# An antibody on the acidic face of a bacterial transcription regulator

Our starting design is an antibody Fv draped across the helices of a bacterial transcription regulator with a helix-turn-helix domain. Nothing here has been tested at the bench: the structures, like every change in binding, come from computation.

Target: MQSLNINQTITAWSSIAKNVFVPHTEEEYEYLVNILDSLIDRVGEDETHPLASLMEVIGALIENYENKYIPELL

Starting design: VH: EVQLVESGGGLVKPGGSLRLSCAASGFDFSRNEMSWVRQTPEKRLEWVATINAGEGRTYFPDSVQGRFTISRDNAKNSLYLQMNSLRAEDTAVYYCARGLPYIPGGGFHSWGQGTTVTVSS VL: DIVMTQTPLSLSVTPGQPASISCKSSQSLRRRKRKSLLNWYLQKPGQSPQLLIYLASNRASGVPDRFSGSGSGTDFTLKISRVEAEDVGVYYCLQTLQRSRTFGGGTKVEIK

Modelled complex:
């Protein structure tokens, strides 16, 4: 179990937040989808790639938006 | 090596029940979305059930909703399909299938060999 | 549900010749701009299905480069540049845009 280090997260957040956020508009949602599609092309099916966990996070953010605003996908 | 091995298929009368199992190995089972897909005697492929990673949410098509239950035991690397109120149209080969969590919408990247369920009088 | 229509239903090909299989969806499979949520499978005789192409054009690991996927929106094509004997089987497309995933009816490929 990793120990919690809030200070490192606070320091890094401004760098990360531009590409990892909860989308509230169609434009923000599309941006995250574009990022995920680019990561898929780079990573493929490599389960051990360090970016695979980022892809899961972005996927969860995308799914949350779809569940709220695009019910026809459900 | 990823392996998915189904078991529990057999012959059952209409209205009966059957429980399928899938033993998984070669990947981190608890982090993977798992599904059941069936192939009818006419060779049509039909999605039957999905369970999200961890002990996540479950999803079913209308054709089996309320009759089938999907579950997982992450400690045993096992996936289950409980089938109740079976009908002749449920006759099929049932495959255990694995989707990759980091490729949403990428389909079923690994399949087992299947287990046959026959529902007949 | 999204209806997936494959053509042709069957295809006989001379070894070494190209083959082309069409899959059409009743509505767009594009998840916004780039990727259409369309996947291709091959089921060889006596085997379970195996993934060939995911997200319309990405080849799965271990799939030969003679297989390629193209198309977007509602019209998709799987091409085999030179058919070999081991390519015999039934090909299926699968949409994963909706949680209610649906497969095409299949295209049987045989050697002539």
């Amino acid at each position: 179990m990793q120990s919690l280090n809030i200070n490192q997260t606070i320091t890094a957040w401004s760098s990360i937040a531009k590409n990892v956020f909860v989308p509230h508009t169609e434009e923000e949602y599309e941006y995250l989808v574009n990022i995920l599609d680019s990561l898929i092309d780079r990573v493929g099916e490599d389960e051990t790639h360090p970016l695979a966990s980022l892809m899961e996070v972005i996927g969860a953010l995308i799914e949350n938006y779809e569940n709220k605003y695009i019910p026809e996908l459900l | 090596e990823v392996q998915l091995v189904e078991s529990g298929g057999g012959l059952v009368k209409p209205g009966g029940s059957l429980r399928l199992s899938c033993a998984a190995s070669g990947f981190d089972f608890s982090r993977n979305e798992m599904s059941w897909v069936r192939q009818t005697p006419e060779k049509r492929l039909e999605w039957v059930a999905t369970i999200n990673a961890g002990e996540g949410r479950t999803y079913f098509p209308d054709s089996v909703q309320g009759r089938f239950t999907i579950s997982r035991d992450n400690a045993k690397n096992s996936l289950y399909l409980q089938m109740n109120s079976l009908r002749a149209e449920d006759t099929a080969v049932y495959y255990c299938a694995r989707g990759l969590p980091y490729i949403p919408g990428g389909g079923f990247h690994s399949w087992g060999q299947g287990t046959t369920v026959t529902v007949s009088s | 549900d999204i209806v997936m229509t494959q053509t042709p239903l069957s295809l006989s090909v001379t070894p070494g010749q190209p083959a082309s299989i069409s899959c059409k969806s009743s509505q767009s499979l594009r998840r916004r701009k780039r990727k259409s949520l369309l996947n291709w499978y091959l089921q060889k005789p006596g085997q379970s299905p195996q993934l060939l192409i995911y997200l319309a054009s990405n080849r799965a690991s271990g799939v030969p480069d003679r297989f390629s996927g193209s198309g977007s929106g509602t019209d998709f094509t799987l091409k085999i540049s030179r058919v070999e004997a081991e390519d015999v089987g039934v090909y299926y497309c699968l949409q994963t845009l909706q949680r209610s995933r649906t497969f095409g009816g299949g295209t049987k490929v045989e050697i002539k």

Antibody residues carry H: for the heavy chain or L: for the light, numbered sequentially along each chain, and target residues have no prefix.

CDR-H3 lies against the target's Gly44–Glu47 loop, with H:Tyr102 reaching Ala52 and Met55 on an adjoining helix. CDR-L1 and CDR-L2 follow the helix bearing Glu30, Asp37 and Asp41, and CDR-L3 meets the C-terminal tail. Each design mutates the parent sequence, meaning the best one so far, and is compared with it.

## The Glu45 loop and the flanking helices

We begin with H:His109Leu and L:Arg32Lys. The histidine hydrogen-bonds to Glu45, and the arginine forms salt bridges with Glu26 and Glu30. The pair is expected to hurt. Lysine keeps the bridges, but leucine can only rest against Glu45, and H:Tyr102 loses its hydrogen bonds to the loop backbone. A looser hold on that loop is the likely cost.

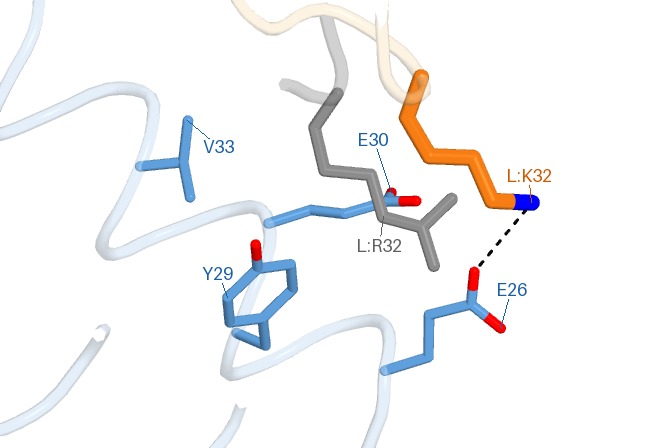
L:Arg32Lys near Glu26 and Glu30, with the old side chain gray, the new one orange and target residues blue. Each close-up shows one of several predicted models, with close polar atoms joined by dashes; only those that persist from model to model count as bonds in the text.

Next come H:Tyr102Arg, H:Ile103Leu, L:Arg31Glu and L:Arg99Val. The heavy-chain residues both touch Glu45, L:Arg31 pairs with Glu66, and L:Arg99 holds Asn67 and the tail. This design comes out behind in the prediction, with no reliable placement on the target. Losing the aromatic ring or putting an acid near Glu66 could each contribute.

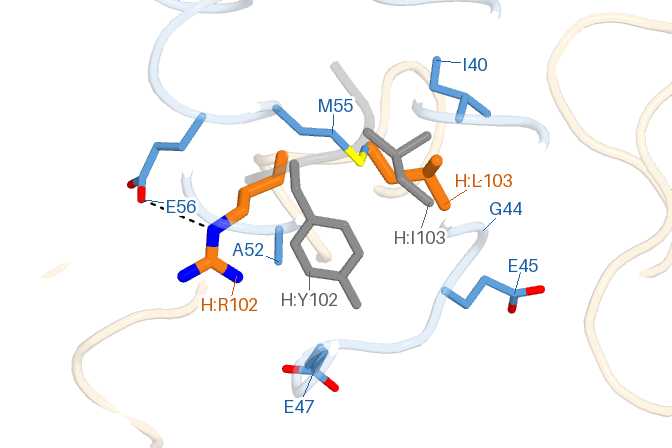
H:Tyr102Arg and H:Ile103Leu near Ile40, Glu45, Glu47 and Met55.

Now consider H:Arg31Lys, at a salt bridge to Glu56, with L:Ser61Arg, whose backbone bonds to Glu45. The prediction is essentially unchanged. Lysine lets go of Glu56, while the backbone bond survives and H:Tyr102 finds additional bonds to the loop, perhaps in compensation.

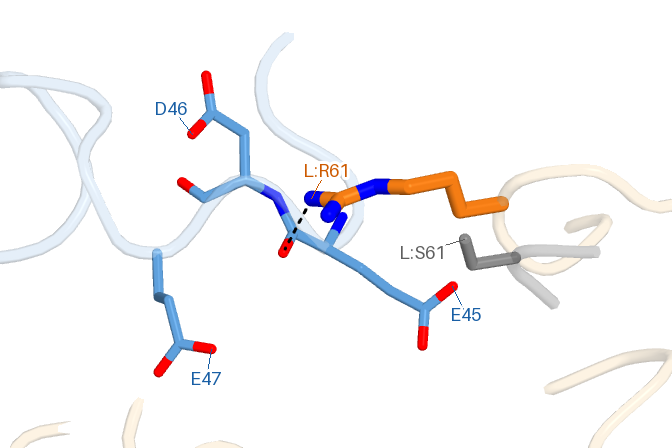
L:Ser61Arg beside Glu45, Asp46 and Glu47.

L:Lys33Ser replaces a side chain that only grazes Glu30 and Asn34. The predicted effect is positive. Serine sits against Val33 and hydrogen-bonds to Asp37, suggesting that a short polar group fits this helix better than a long, loosely engaged cation. The mutation enters the parent sequence.

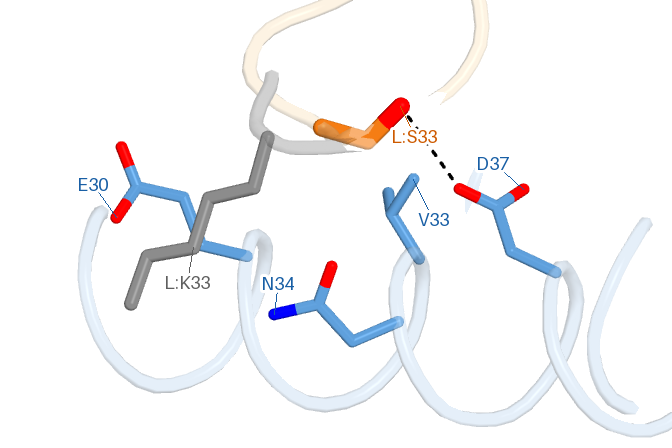
L:Lys33Ser among Glu30, Val33, Asn34 and Asp37.

The following design combines H:Arg98Gly, L:Tyr54Pro, L:Asn58Arg and L:Ala60Thr. Arginine pairs with Glu47 and asparagine bonds to Asp41, while the framework tyrosine lies against Glu45 and the alanine skims it. The result falls far behind in the prediction, and the complex has no dependable arrangement. Several supports around the loop vanish together, so we cannot single one out.

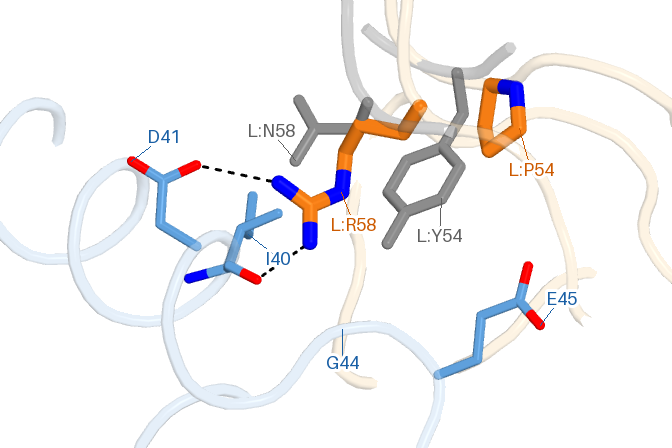
L:Asn58Arg and L:Tyr54Pro near Ile40, Asp41, Gly44 and Glu45.

What about L:Arg31Tyr with L:Tyr54Gly, replacing a salt bridge to Glu66 and the ring against Glu45? These are expected to hurt badly, again leaving the binding geometry uncertain. Glycine offers no side chain and tyrosine no positive charge, so both sites plausibly suffer.

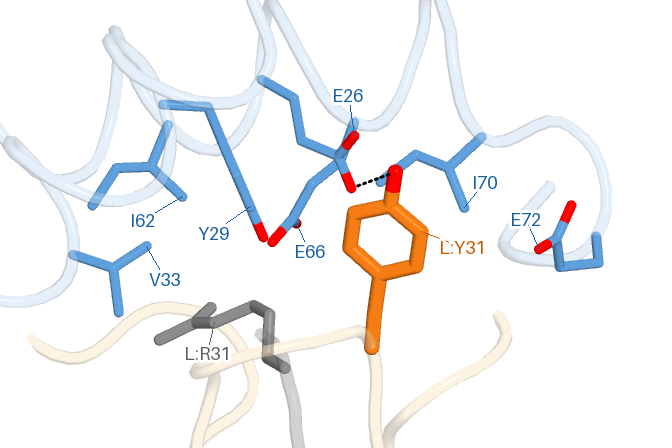
L:Arg31Tyr near Tyr29, Val33, Ile62 and Glu66.

We turn to H:Arg98Pro, H:Ile103Thr, L:Arg31Lys and L:Leu55Phe. The arginines pair with Glu47 and Glu66 respectively, isoleucine touches Ile40 and Glu45, and leucine touches Ile40. The predicted effect is strongly negative. The Glu66 bridge and Ile40 packing persist, but proline abandons Glu47, and both threonine and H:Tyr102 lose Glu45. Proline may be distorting the base of CDR-H3.

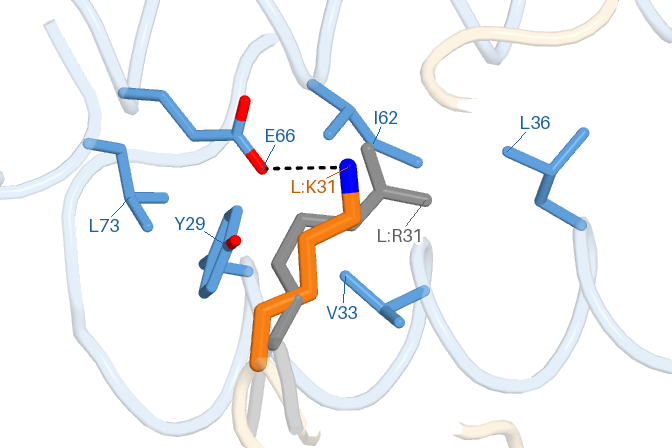
L:Arg31Lys near Val33, Ile62, Glu66 and Leu73.

## CDR-H3 and the edges of the site

H:Tyr102Trp comes with H:Gly105Arg. The tyrosine bonds to the backbone of Glu45 and Glu47 and packs against Ala52 and Met55, while the glycine has no lasting contact. This design comes out ahead in the prediction. Tryptophan keeps the packing, extends it to Asp46 and bonds to the Gly44 backbone. Arginine reaches Glu66 for a salt bridge and touches Leu73. A broader ring and a complementary charge could both help, and both are carried forward.

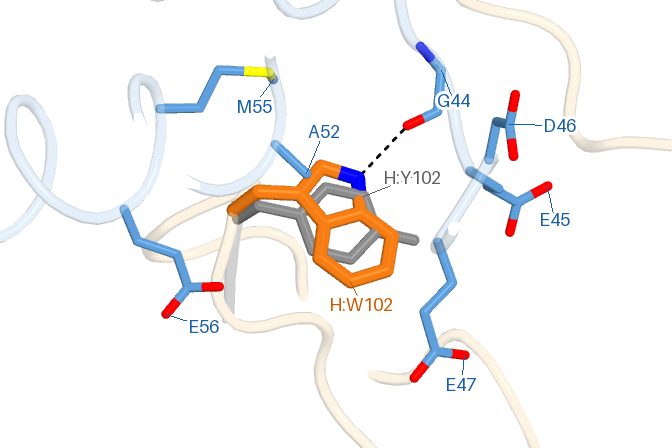
H:Tyr102Trp between the Gly44–Glu47 loop and Ala52, Met55 and Glu56.

At the periphery, H:Gly54Ile changes a residue with no stable target contact, and L:Gln98Lys one that now just brushes Glu72 and Leu73. The predicted effect is neutral. Neither replacement engages any further, so added bulk or charge apparently earns little without a close partner.

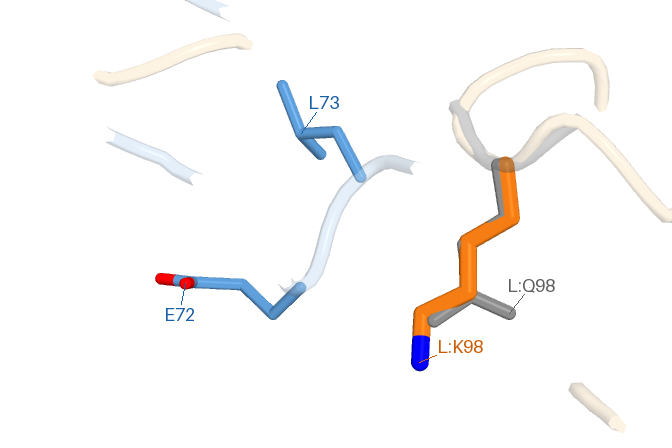
L:Gln98Lys beside Glu72 and Leu73.

Take H:His109Lys and L:Lys35Tyr. Histidine bonds to Glu45, while lysine pairs with Asp41 and bonds through its backbone to Asp37. Together they are expected to hurt. The new lysine does form a salt bridge with Glu45, and tyrosine hydrogen-bonds to Asp41. However, the backbone bond at L:35 disappears, L:Asn58 releases Asp41, and L:Ser61 loses a bond to Glu45. The new interactions seem to come at their neighbours' expense.

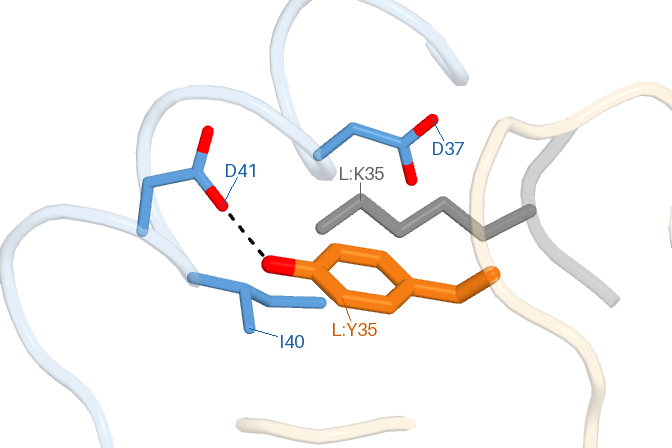
L:Lys35Tyr against Asp37, Ile40 and Asp41.

L:Arg99Gly removes a side chain that rests on Leu74, at a position sharing a backbone hydrogen bond with Leu73. Here the predicted effect is negative. The backbone bond shifts to Leu74, the packing goes, and H:Arg105 loses Glu66. A side chain here may help hold the tail in register.

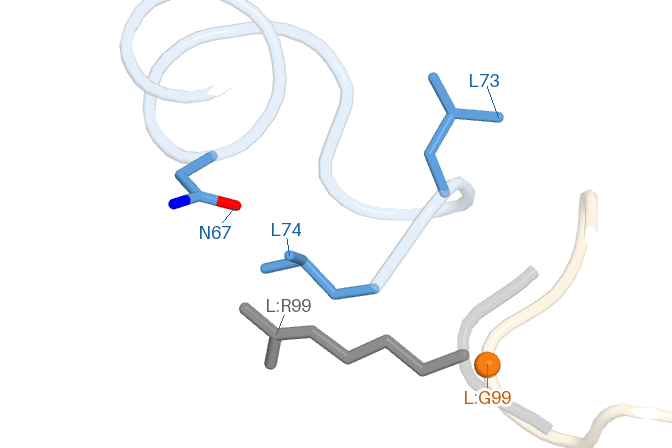
L:Arg99Gly near Asn67, Leu73 and Leu74.

## CDR-L1 and the Asp37 helix

Now we have H:Pro101Gly, L:Arg32Gly, L:Ser33Asn and L:Lys35Arg. Proline touches Glu56, arginine pairs with Glu26 and Glu30, serine is by now only loosely engaged, and lysine holds Asp37 and Asp41. The combination is expected to help. Both glycines make only glancing contact, but asparagine packs against Glu30 and bonds to it through its backbone, and L:Arg35 retains the lysine's interactions. H:Asp28 and H:Arg31 also gain hydrogen bonds to Glu47, although that brings the aspartate near a like charge. Added flexibility may let the loops settle, at the price of the L:Arg32 bridges. The whole set joins the parent sequence.

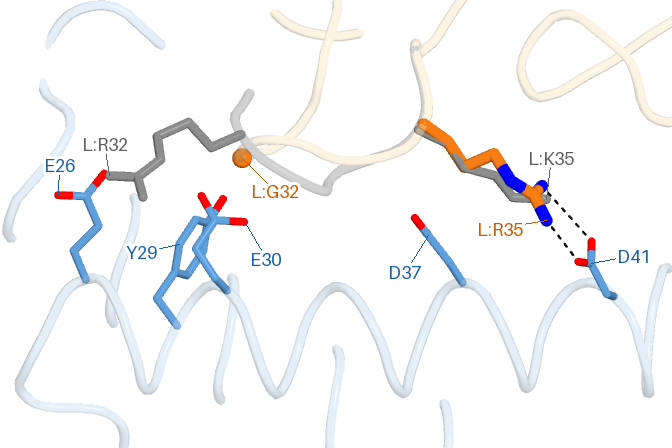
L:Lys35Arg and L:Arg32Gly near Glu26, Glu30, Asp37 and Asp41.

H:Arg31Leu and L:Arg35Asp replace the arginine holding Glu47 and Glu56 and the one holding Asp37 and Asp41. In the prediction, this design comes out behind. Leucine merely skims Glu56. Aspartate keeps the backbone bond to Asp37 but sets one negative charge beside another, and both it and L:Asn58 lose hold of Asp41. Poorer charge matching is the likely explanation.

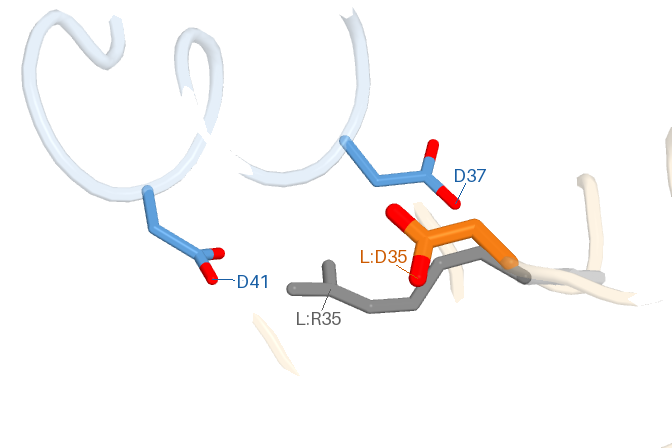
L:Arg35Asp facing Asp37 and Asp41.

Next are H:Trp102Leu, L:Arg34Leu, L:Tyr54His and L:Leu55Val. Tryptophan spans the loop and Met55, arginine rests on Val33 and Asn34, tyrosine on Glu45, and leucine on Ile40. They are expected to hurt considerably. Most packing partners remain, and histidine even bonds to Glu45, but the bond to Gly44 and the CDR-H1 bonds to Glu47 disappear. Smaller side chains may touch the same residues while filling the space less well.

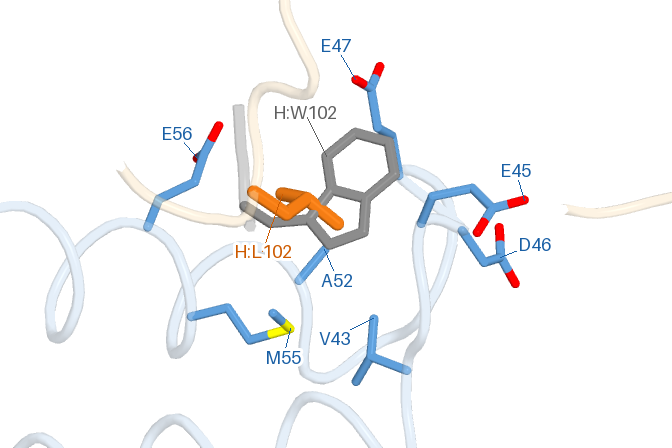
H:Trp102Leu near Glu45, Glu47, Ala52 and Met55.

Another design brings H:Asn52Leu, H:Arg98Leu, H:Arg105Ser and L:Arg35Ser. Asparagine grazes Glu63, and H:Arg98 has no persistent partner in this parent sequence, whereas the other arginines pair with Glu66 and Asp41 respectively. The predicted effect is negative. Neither leucine engages the target, and both salt bridges go, though L:Ser35 bonds to Asp37. Serine is probably too short, besides being uncharged, to stand in for them.

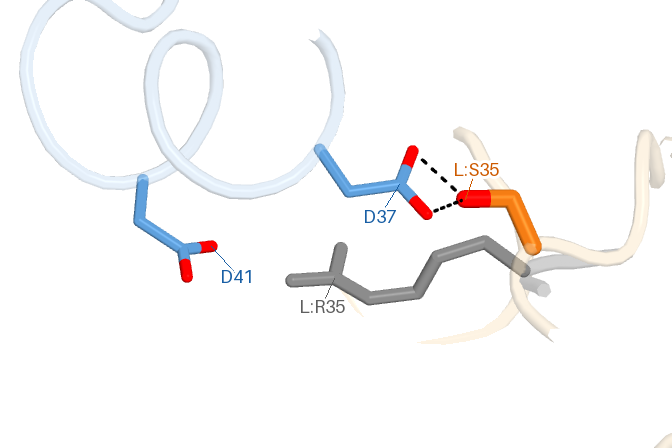
L:Arg35Ser beside Asp37 and Asp41.

## Around Glu45 and the C-terminal tail

Consider H:Tyr59Phe, H:Leu100Phe, L:Tyr54Asp and L:Ser61Gly. H:Tyr59 lightly touches Glu63, while the others surround Glu45, the serine with hydrogen bonds. This design lands far behind in the prediction. Of the new residues only H:Phe100 keeps a target contact, and H:His109 stops packing against Glu45 too. Dismantling that glutamate's surroundings and adding an acid nearby probably accounts for much of the loss.

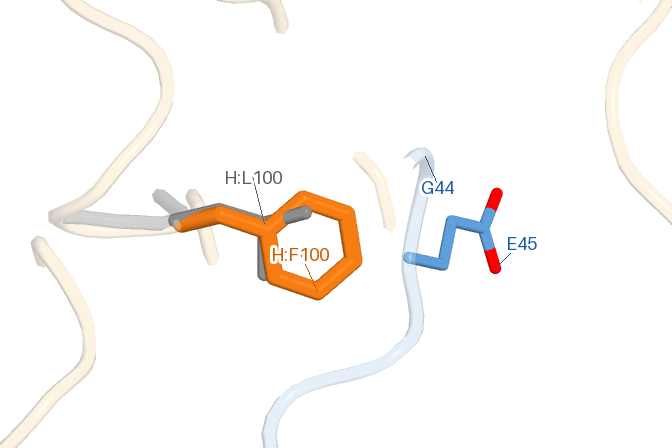
H:Leu100Phe near Gly44 and Glu45.

L:Arg99Gln revisits the residue that bonds to the Leu73 backbone and rests on Leu74. The prediction stays about level, so the parent sequence stands. Glutamine preserves both interactions. Set beside the glycine result, this suggests the position needs a side chain for packing more than it needs a charge.

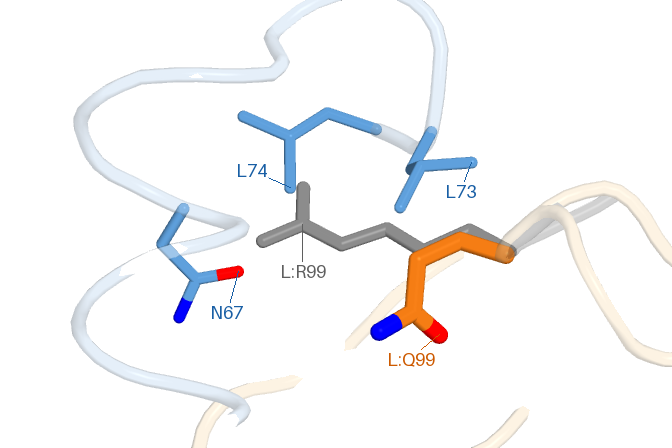
L:Arg99Gln near Asn67, Leu73 and Leu74.

## What this target asks for

The best design carries H:Pro101Gly, H:Tyr102Trp, H:Gly105Arg, L:Arg32Gly, L:Lys33Asn and L:Lys35Arg. It comes out far ahead of the start in the prediction, with a confidently modelled interface.

Final design: VH: EVQLVESGGGLVKPGGSLRLSCAASGFDFSRNEMSWVRQTPEKRLEWVATINAGEGRTYFPDSVQGRFTISRDNAKNSLYLQMNSLRAEDTAVYYCARGLGWIPRGGFHSWGQGTTVTVSS VL: DIVMTQTPLSLSVTPGQPASISCKSSQSLRRGNRRSLLNWYLQKPGQSPQLLIYLASNRASGVPDRFSGSGSGTDFTLKISRVEAEDVGVYYCLQTLQRSRTFGGGTKVEIK

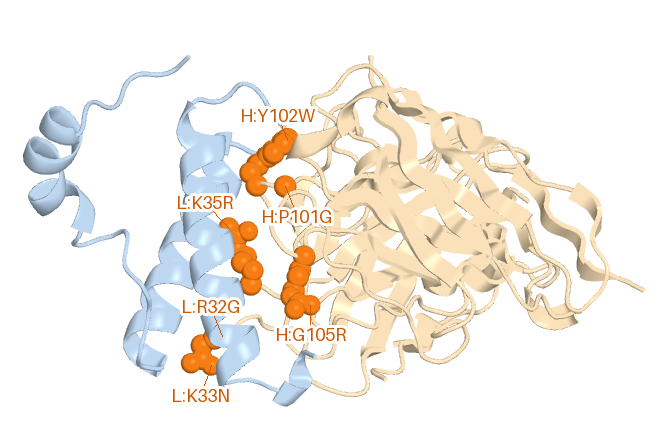
The whole final complex, with the target pale blue, the antibody pale orange and side chains that differ from the start as orange spheres.

The predictions favor a close fit around the Gly44–Glu47 loop. That means a large aromatic at H:102, reaching Ala52 and Met55, and Glu45 enclosed by H:Leu100, L:Tyr54 and the hydrogen-bonding H:His109 and L:Ser61. Every design replacing L:Tyr54 is predicted to be much worse, though each carries other mutations too.

Along the helices, they favor long cations that reach an acid: L:35 for Asp41, H:105 for Glu66 and H:31 for Glu56, with L:Arg31 meeting Asp37 in the final model. A compact polar residue suits L:33, and H:Ile103 and L:Leu55 supply nonpolar cover for Ile40. At the tail, L:99 wants a side chain that can rest on Leu74, charged or not.

They disfavor new acids facing this acidic surface, smaller residues in place of the interface rings, and glycine at L:99. Positive charge alone is no recipe, since the best design gives up cations at L:32 and L:33. In these predictions, a charge appears to pay when it reaches a partner and leaves the neighbouring packing and hydrogen bonds intact.